Interviewer: The target is a bacterial putative pre-16S rRNA nuclease: MRIMSLDVGTKRIGIAVSDEMGITANGIETLKRTETKNDILKLKNLTSVLKIEKMVIGIPYNTDGTVSKNGEIIKKFSNKIEKELSLPIVFINETFTTADAEKYLLEANMSRKKREKVIDKLSAVIILQEYLEQIRQQT

The starting nanobody, numbered sequentially like the target, is: EVQLVESGGGVVQPGGSLRLSCVASRIRSRPNQVAWYRQTPGNQRDWLATIDDDGDTDYADSVKGRFTVSRDNAKNTVYLQMNSLRPEDTALYYCRDSLRDYWGQGTLVTVSS

Backbone model:
């Protein structure tokens, strides 16, 4: 089963995919957003070529546990993915995943300029890694 | 250990109605989307309808106007009301939570005269 994760931003979507066994996570692309219909078409083509069977999407939350304003926008985008691609969606709390990505890059002593270049893909990888860890613990 | 269990399937004549139930042992207050899918032999599961935690719904064109999804959060239950059933609606029906990563056994709906 190959799984794709998305870090959905306003201008870009970070994309990672698993291997066919669903064990490893690899960042593959940062998609520049245009119109929602075009973004969905690009995702449809990519998921078809890669034979993706599940979509994992990061959702940011407020500190009180409610979905943030950006999270609601991402949820609506995710509904369109599910509808147009007929792919099951799993949400992962992106707030902690994004913080973990920044912490990891700082611990690696990476300059701010370098961090900005990789953060989108790394966030998508961490979202996917978090999901893969969750399903391992369930078995 | 949380599972979704589908029920309410059966045999019905064309034009008939059924209400399917999807019971979860836990539905979190976070953005928890429950979706209905169906599957015929040899095919992938097709998305039919989604209901989010605010009660907003969306439907596949093939079922719009005939199927209605609803939720009762006090009972942790999502319903799929299916009206004006047709032979092509014959399938195994599944519900899925966006916070869950498994498919249950499903509930079989057979529409035949």
């Amino acid at each position: 089963m190959r799984i794709m994760s998305l870090d959905v931003g306003t201008k870009r979507i970070g994309i990672a995919v698993s291997d066919e066994m669903g064990i490893t996570a690899n960042g593959i692309e940062t998609l520049k957003r245009t119109e929602t219909k075009n973004d969905i078409l690009k995702l449809k083509n990519l998921t078809s070529v890669l034979k993706i069977e599940k979509m994992v999407i990061g959702i940011p939350y407020n500190t009180d546990g409610t979905v943030s304003k950006n999270g609601e926008i991402i949820k609506k985008f995710s509904n369109k993915i599910e509808k147009e691609l007929s792919l099951p969606i799993v949400f992962i709390n992106e707030t902690f995943t994004t913080a973990d990505a920044e912490k990891y890059l700082l611990e690696a002593n990476m300059s701010r300029k370098k961090r900005e270049k990789v953060i989108d893909k790394l966030s998508a990888v961490i979202i996917l890694q978090e999901y893969l860890e969750q399903i391992r613990q369930q078995t | 250990e949380v599972q979704l269990v589908e029920s309410g399937g059966g045999v019905v004549q064309p034009g008939g109605s059924l209400r399917l139930s999807c019971v979860a042992s836990r539905i979190r207050s976070r953005p928890n989307q429950v979706a209905w899918y169906r599957q015929t032999p040899g095919n992938q599961r097709d998305w039919l309808a989604t209901i989010d935690d605010d009660g907003d719904t969306d439907y596949a064109d093939s079922v719009k106007g005939r199927f209605t999804v609803s939720r009762d959060n006090a009972k942790n239950t999502v319903y799929l009301q299916m009206n004006s059933l047709r032979p092509e609606d014959t399938a195994l029906y599944y519900c899925r939570d966006s916070l869950r990563d498994y498919w249950g056994q499903g509930t079989l709906v057979t529409v035949s005269s």

Designer: All the structures and binding effects we discuss are predicted by computation, and none is measured in a laboratory.

Interviewer: What comes of changing the binder's serine 98 to asparagine and aspartate 101 to glutamate?

Designer: Both sit in CDR3. Ser98 pairs backbones with target Phe91, while Asp101 forms a salt bridge with target Lys54 and a hydrogen bond with Tyr131. The candidate is predicted to bind more weakly. It has no reliable pose, so the cause is unclear.

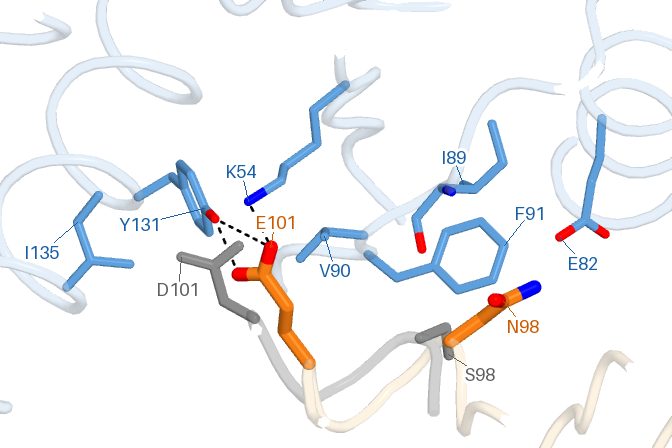
Serine 98 to asparagine and aspartate 101 to glutamate, with old side chains gray, new ones orange, and target residues including Lys54, Phe91 and Tyr131 blue. Here and below, any dashes link polar atoms that lie close in one sampled model; the discussion ignores those that don't recur across predictions.

Interviewer: How about glutamine 33 to serine, arginine 96 to tryptophan and aspartate 101 to lysine?

Designer: Gln33 in CDR1 touches target Lys75 and Phe91 and hydrogen-bonds to Asn79. In CDR3, Arg96 rests against target Pro88, and Asp101 pairs with Lys54. These swaps are expected to reduce affinity. The geometry is uncertain, though a lysine facing target Lys54 could be repelled.

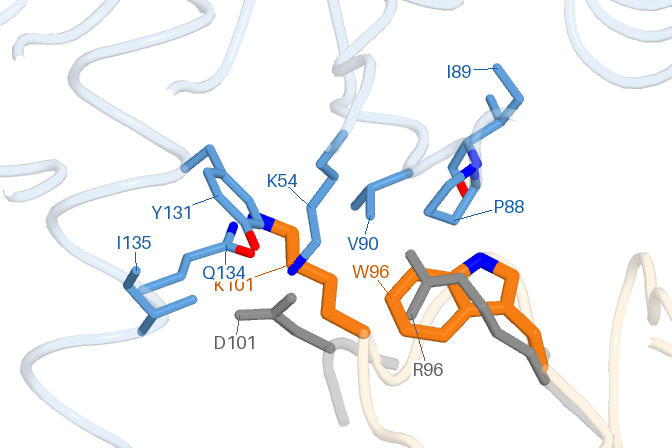
Arginine 96 to tryptophan and aspartate 101 to lysine, overlaid on the parent's pose near target Lys54, Pro88 and Tyr131.

Interviewer: And aspartate 53 to leucine with aspartate 58 to glutamate?

Designer: These CDR2 aspartates form salt bridges with target Lys75 and Lys83, respectively. The pair of swaps is computed to be unfavorable. No dependable pose emerges, but losing the charge that faces Lys75 may contribute.

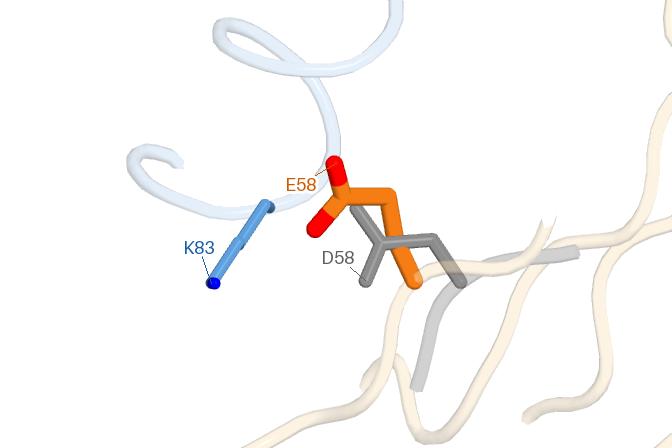
Aspartate 58 to glutamate beside target Lys83.

Interviewer: In CDR1, what about arginine 30 to phenylalanine and glutamine 33 to phenylalanine?

Designer: Arg30 lies against target Tyr61, and Gln33 meets target Lys75, Asn79 and Phe91. This combination is predicted to impair binding. The new contacts are unresolved; a bulky ring at 33 might crowd the interface, but neither swap is isolated.

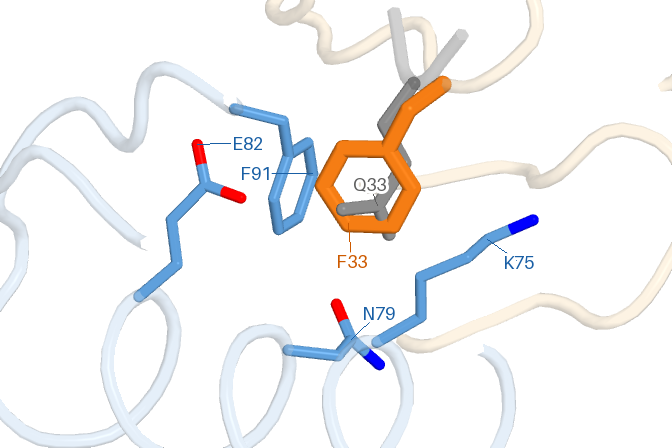
Glutamine 33 to phenylalanine among target Lys75, Asn79, Glu82 and Phe91.

Interviewer: What happens with aspartate 52 to threonine and aspartate 53 to phenylalanine?

Designer: In CDR2, Asp52 only grazes target Lys75, while Asp53 forms the salt bridge to it. The swaps are predicted to weaken binding. The binder cannot be placed with confidence, but removing acids plausibly lessens its attraction to this lysine-rich target helix.

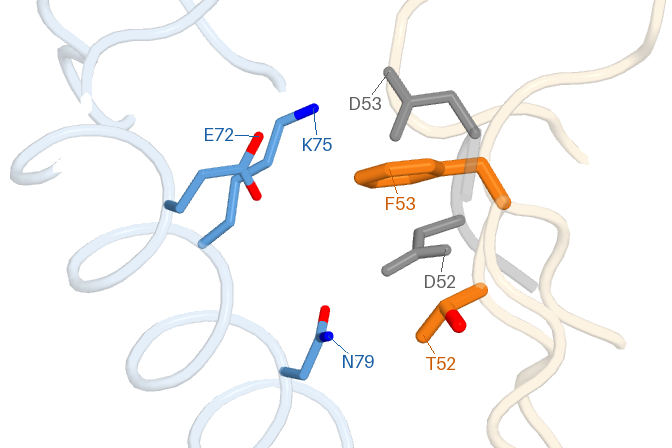
Aspartate 52 to threonine and aspartate 53 to phenylalanine near target Glu72, Lys75 and Asn79.

Interviewer: Take threonine 50 to glycine, tyrosine 59 to threonine and arginine 96 to leucine.

Designer: In CDR2, Thr50 hydrogen-bonds to target Glu82 and Tyr59 brushes Lys83; Arg96 contacts target Pro88. This candidate is predicted to bind more weakly, so the starting design remains the parent sequence. Its pose is uncertain, though glycine's lack of a hydroxyl for Glu82 is one possible cost.

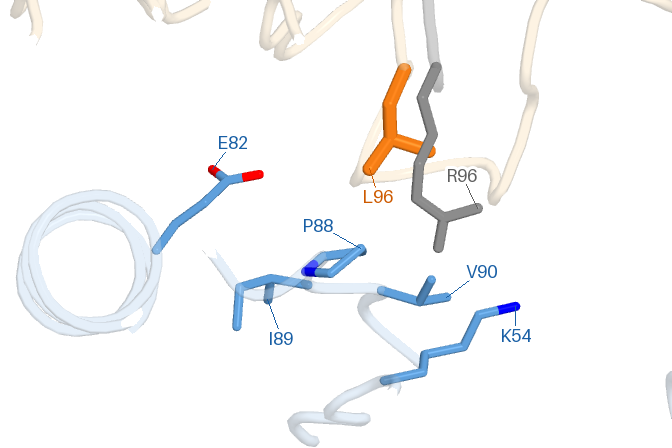
Arginine 96 to leucine near target Lys54, Glu82 and Pro88.

Interviewer: What about glutamine 33 to serine with serine 98 to histidine?

Designer: Gln33 contacts target Lys75, Asn79 and Phe91, and Ser98 lies along the target strand at Phe91. Together the swaps are expected to enhance affinity, and both enter the parent sequence. His98 keeps the backbone bond, nestles against target Glu82, Ile89 and Phe91, and hydrogen-bonds to Glu82. Ser33 makes no lasting contact. Elsewhere, binder Tyr37 settles against Glu82, and binder Asp52 and Asp56 gain salt bridges to target Lys76. A polar ring seems suited to this partly charged, partly hydrophobic patch, and the smaller serine may make room, but their contributions cannot be separated.

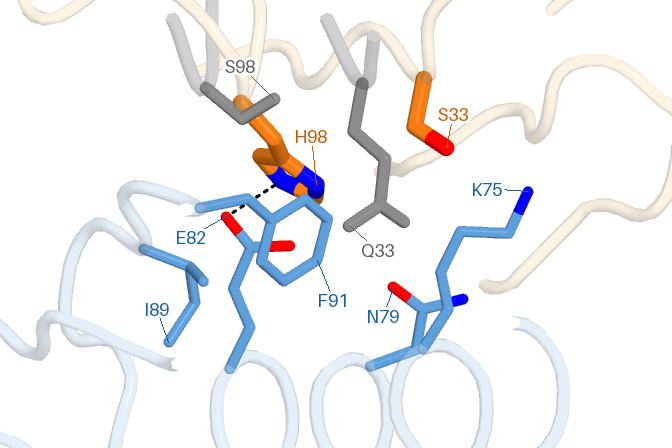
Glutamine 33 to serine and serine 98 to histidine with target Asn79, Glu82, Ile89 and Phe91.

Interviewer: And leucine 99 to asparagine?

Designer: Leu99 in CDR3 leans on target Phe91. The swap is predicted to improve binding and is kept. Asn99 only skims target Tyr61 and Phe91, so the contacts do not explain the gain.

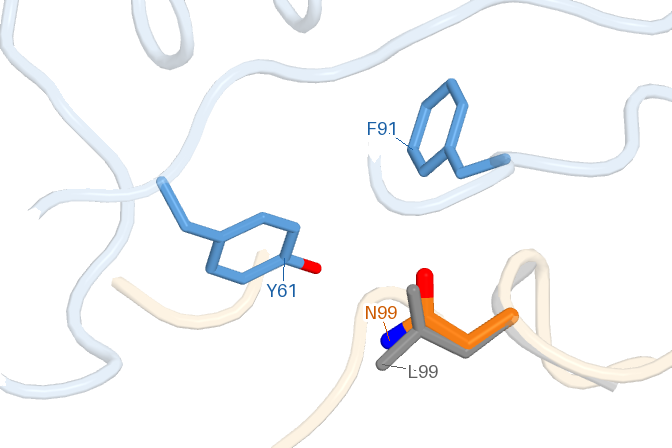
Leucine 99 to asparagine beside target Tyr61 and Phe91.

Interviewer: What does tyrosine 59 to leucine do?

Designer: Tyr59 has only a glancing contact with target Lys83. Predicted binding is essentially unchanged, and the parent sequence keeps tyrosine. Leucine touches Lys83 just as lightly, which suggests a peripheral position.

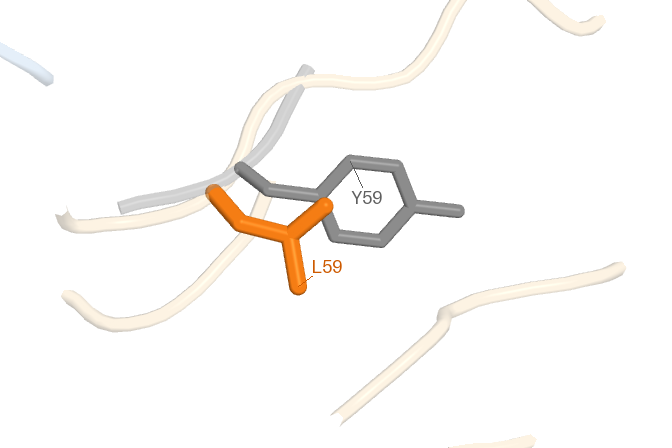
Tyrosine 59 to leucine, with no target residue close enough to draw.

Interviewer: How about proline 31 to valine and arginine 100 to lysine?

Designer: Pro31 in CDR1 has no persistent target contact, and Arg100 in CDR3 just reaches target Val90. The pair is computed to be favorable and is carried forward. Neither new residue holds a steady contact, but binder Asp53 no longer sits close to target Glu72. Relief of that repulsion may help indirectly.

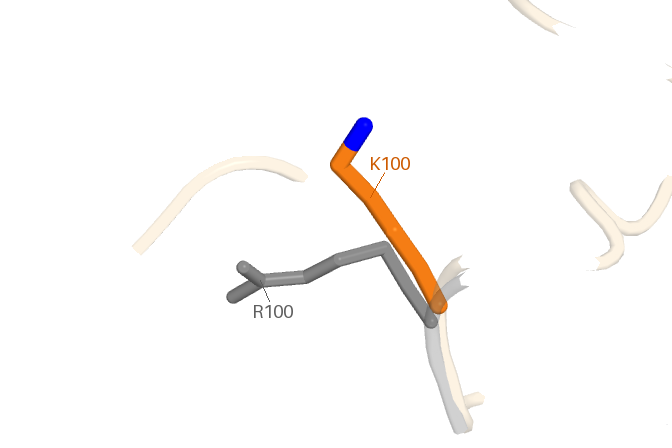
Arginine 100 to lysine, with no target residue near enough to show.

Interviewer: What comes of tyrosine 59 to leucine with aspartate 101 to leucine?

Designer: Tyr59 still brushes target Lys83, while Asp101 bonds to target Lys54 and Tyr131 and touches Val90. The swaps are expected to reduce affinity sharply. There is no trustworthy pose, but since Leu59 alone makes little difference, suspicion falls on position 101.

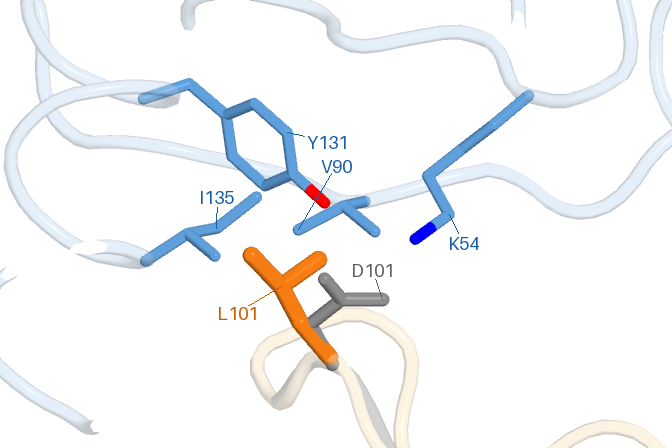
Aspartate 101 to leucine, overlaid on the parent's pose near target Lys54, Val90, Tyr131 and Ile135.

Interviewer: And aspartate 58 to glutamate with histidine 98 to asparagine?

Designer: Asp58 pairs with target Lys83, and His98 engages target Glu82, Ile89 and Phe91. The candidate is predicted to bind far more weakly, with no settled pose. Asparagine may not fill the ring's space, but Glu58 also appears in an earlier unfavorable pair, so either could be responsible.

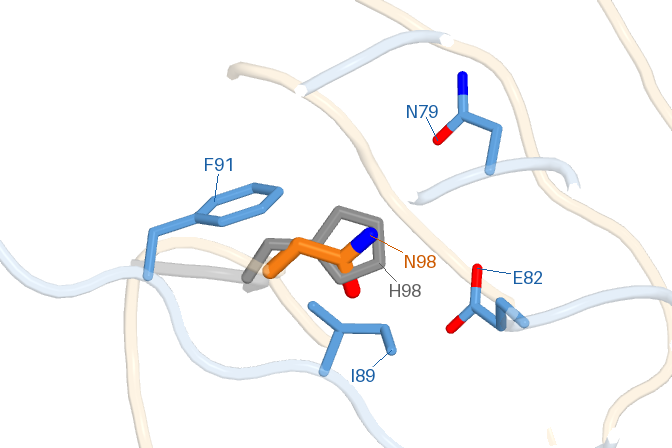
Histidine 98 to asparagine among target Asn79, Glu82, Ile89 and Phe91.

Interviewer: What about aspartate 101 to leucine alone?

Designer: Asp101 holds its salt bridge to target Lys54 and hydrogen bond to Tyr131. This swap is predicted to weaken binding greatly. Leucine's placement is uncertain; presumably those polar bonds are lost without compensation in this parent sequence.

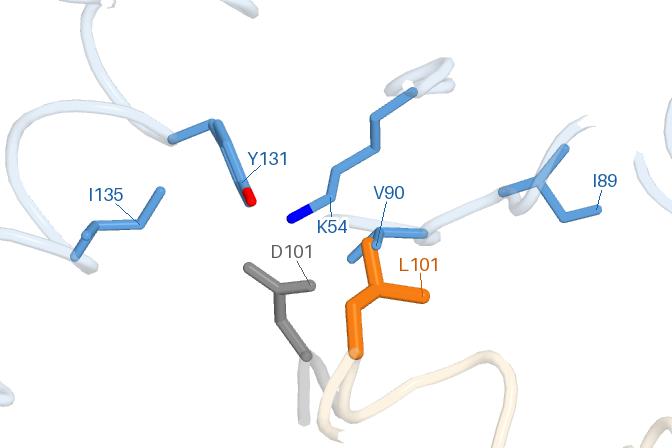
Aspartate 101 to leucine, superimposed on the parent's pose beside target Lys54, Ile89, Val90 and Tyr131.

Interviewer: Take serine 33 to leucine, arginine 96 to tryptophan and aspartate 101 to valine.

Designer: Ser33 grazes target Asn79. Arg96 rests on target Pro88, close to the similarly charged Lys54, which pairs with binder Asp101. The set is computed to be strongly unfavorable. Without a reliable pose, added bulk and the missing salt bridge are only possible explanations.

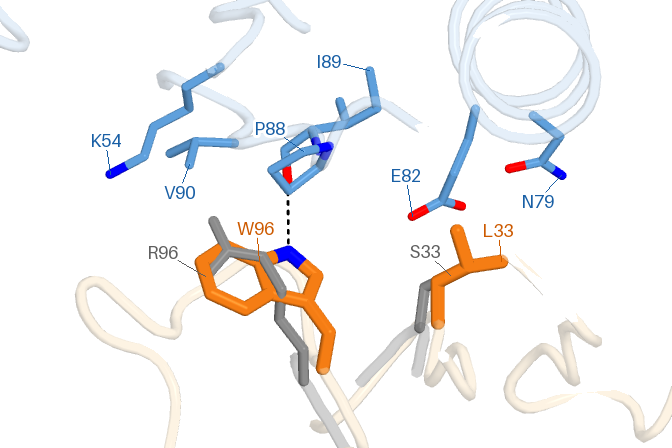
Serine 33 to leucine and arginine 96 to tryptophan near target Lys54, Asn79, Glu82 and Pro88.

Interviewer: What happens with aspartate 58 to methionine, aspartate 101 to leucine and tyrosine 102 to phenylalanine?

Designer: Asp58 and Asp101 form salt bridges with target Lys83 and Lys54, respectively, while Tyr102 in CDR3 has no stable contact. The combination is predicted to strengthen binding and becomes the parent sequence. Met58 lies along target Asn79, Lys80 and Lys83. Leu101 meets target Tyr131, Gln134, Ile135 and Gln138, and Phe102 covers target Ile135, Gln138 and Thr139. Binder Arg96 leaves target Pro88.

Since Leu101 alone is computed to be very unfavorable, one or both companions appear to compensate. Perhaps Leu101 and Phe102 together bury enough of the target's C-terminal helix to repay the lost polar bonds, while methionine suits the lysines' hydrocarbon stems.

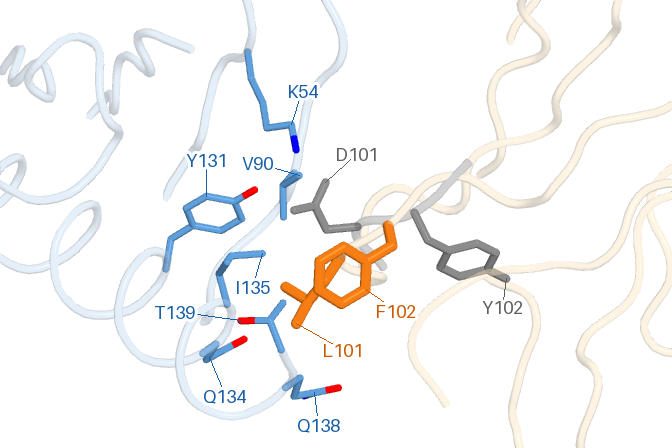
Aspartate 101 to leucine and tyrosine 102 to phenylalanine with target Tyr131, Gln134, Ile135, Gln138 and Thr139.

Interviewer: Which design is best overall?

Designer: That candidate, which is predicted to bind far more tightly than the start, with a confidently modelled interface. It carries Val31, Ser33, Met58, His98, Asn99, Lys100, Leu101 and Phe102: EVQLVESGGGVVQPGGSLRLSCVASRIRSRVNSVAWYRQTPGNQRDWLATIDDDGDTMYADSVKGRFTVSRDNAKNTVYLQMNSLRPEDTALYYCRDHNKLFWGQGTLVTVSS

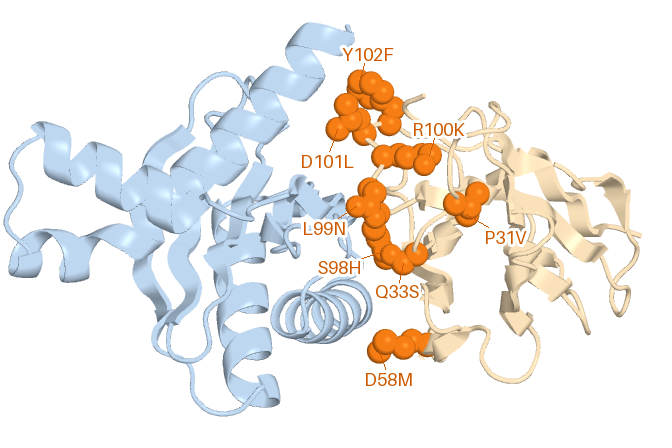
The final complex, with the target pale blue, the binder pale orange and side chains that differ from the start as orange spheres.

Interviewer: So what does this target want from a binder?

Designer: The predictions favor hydrogen-bond donors around target Glu82, supplied by binder Tyr37, Thr50 and His98, with His98 also pairing backbones with target Phe91. Framework aromatics flank that center: Trp47 against target Glu82, Lys83 and Ser86, and Trp103 against target Pro88. Acids at binder 52, 53 and 56 complement target Lys75 and Lys76. Hydrophobic side chains at binder 58, 101 and 102, introduced together, cover the target's helices.

They disfavor replacing the binder's Asp101 with leucine alone. They also lean against stripping the acids at 52 and 53, bulky hydrophobes at 33, glycine at 50, glutamate at 58, tryptophan or leucine at 96 and asparagine at 98, although those warnings all come from combined swaps.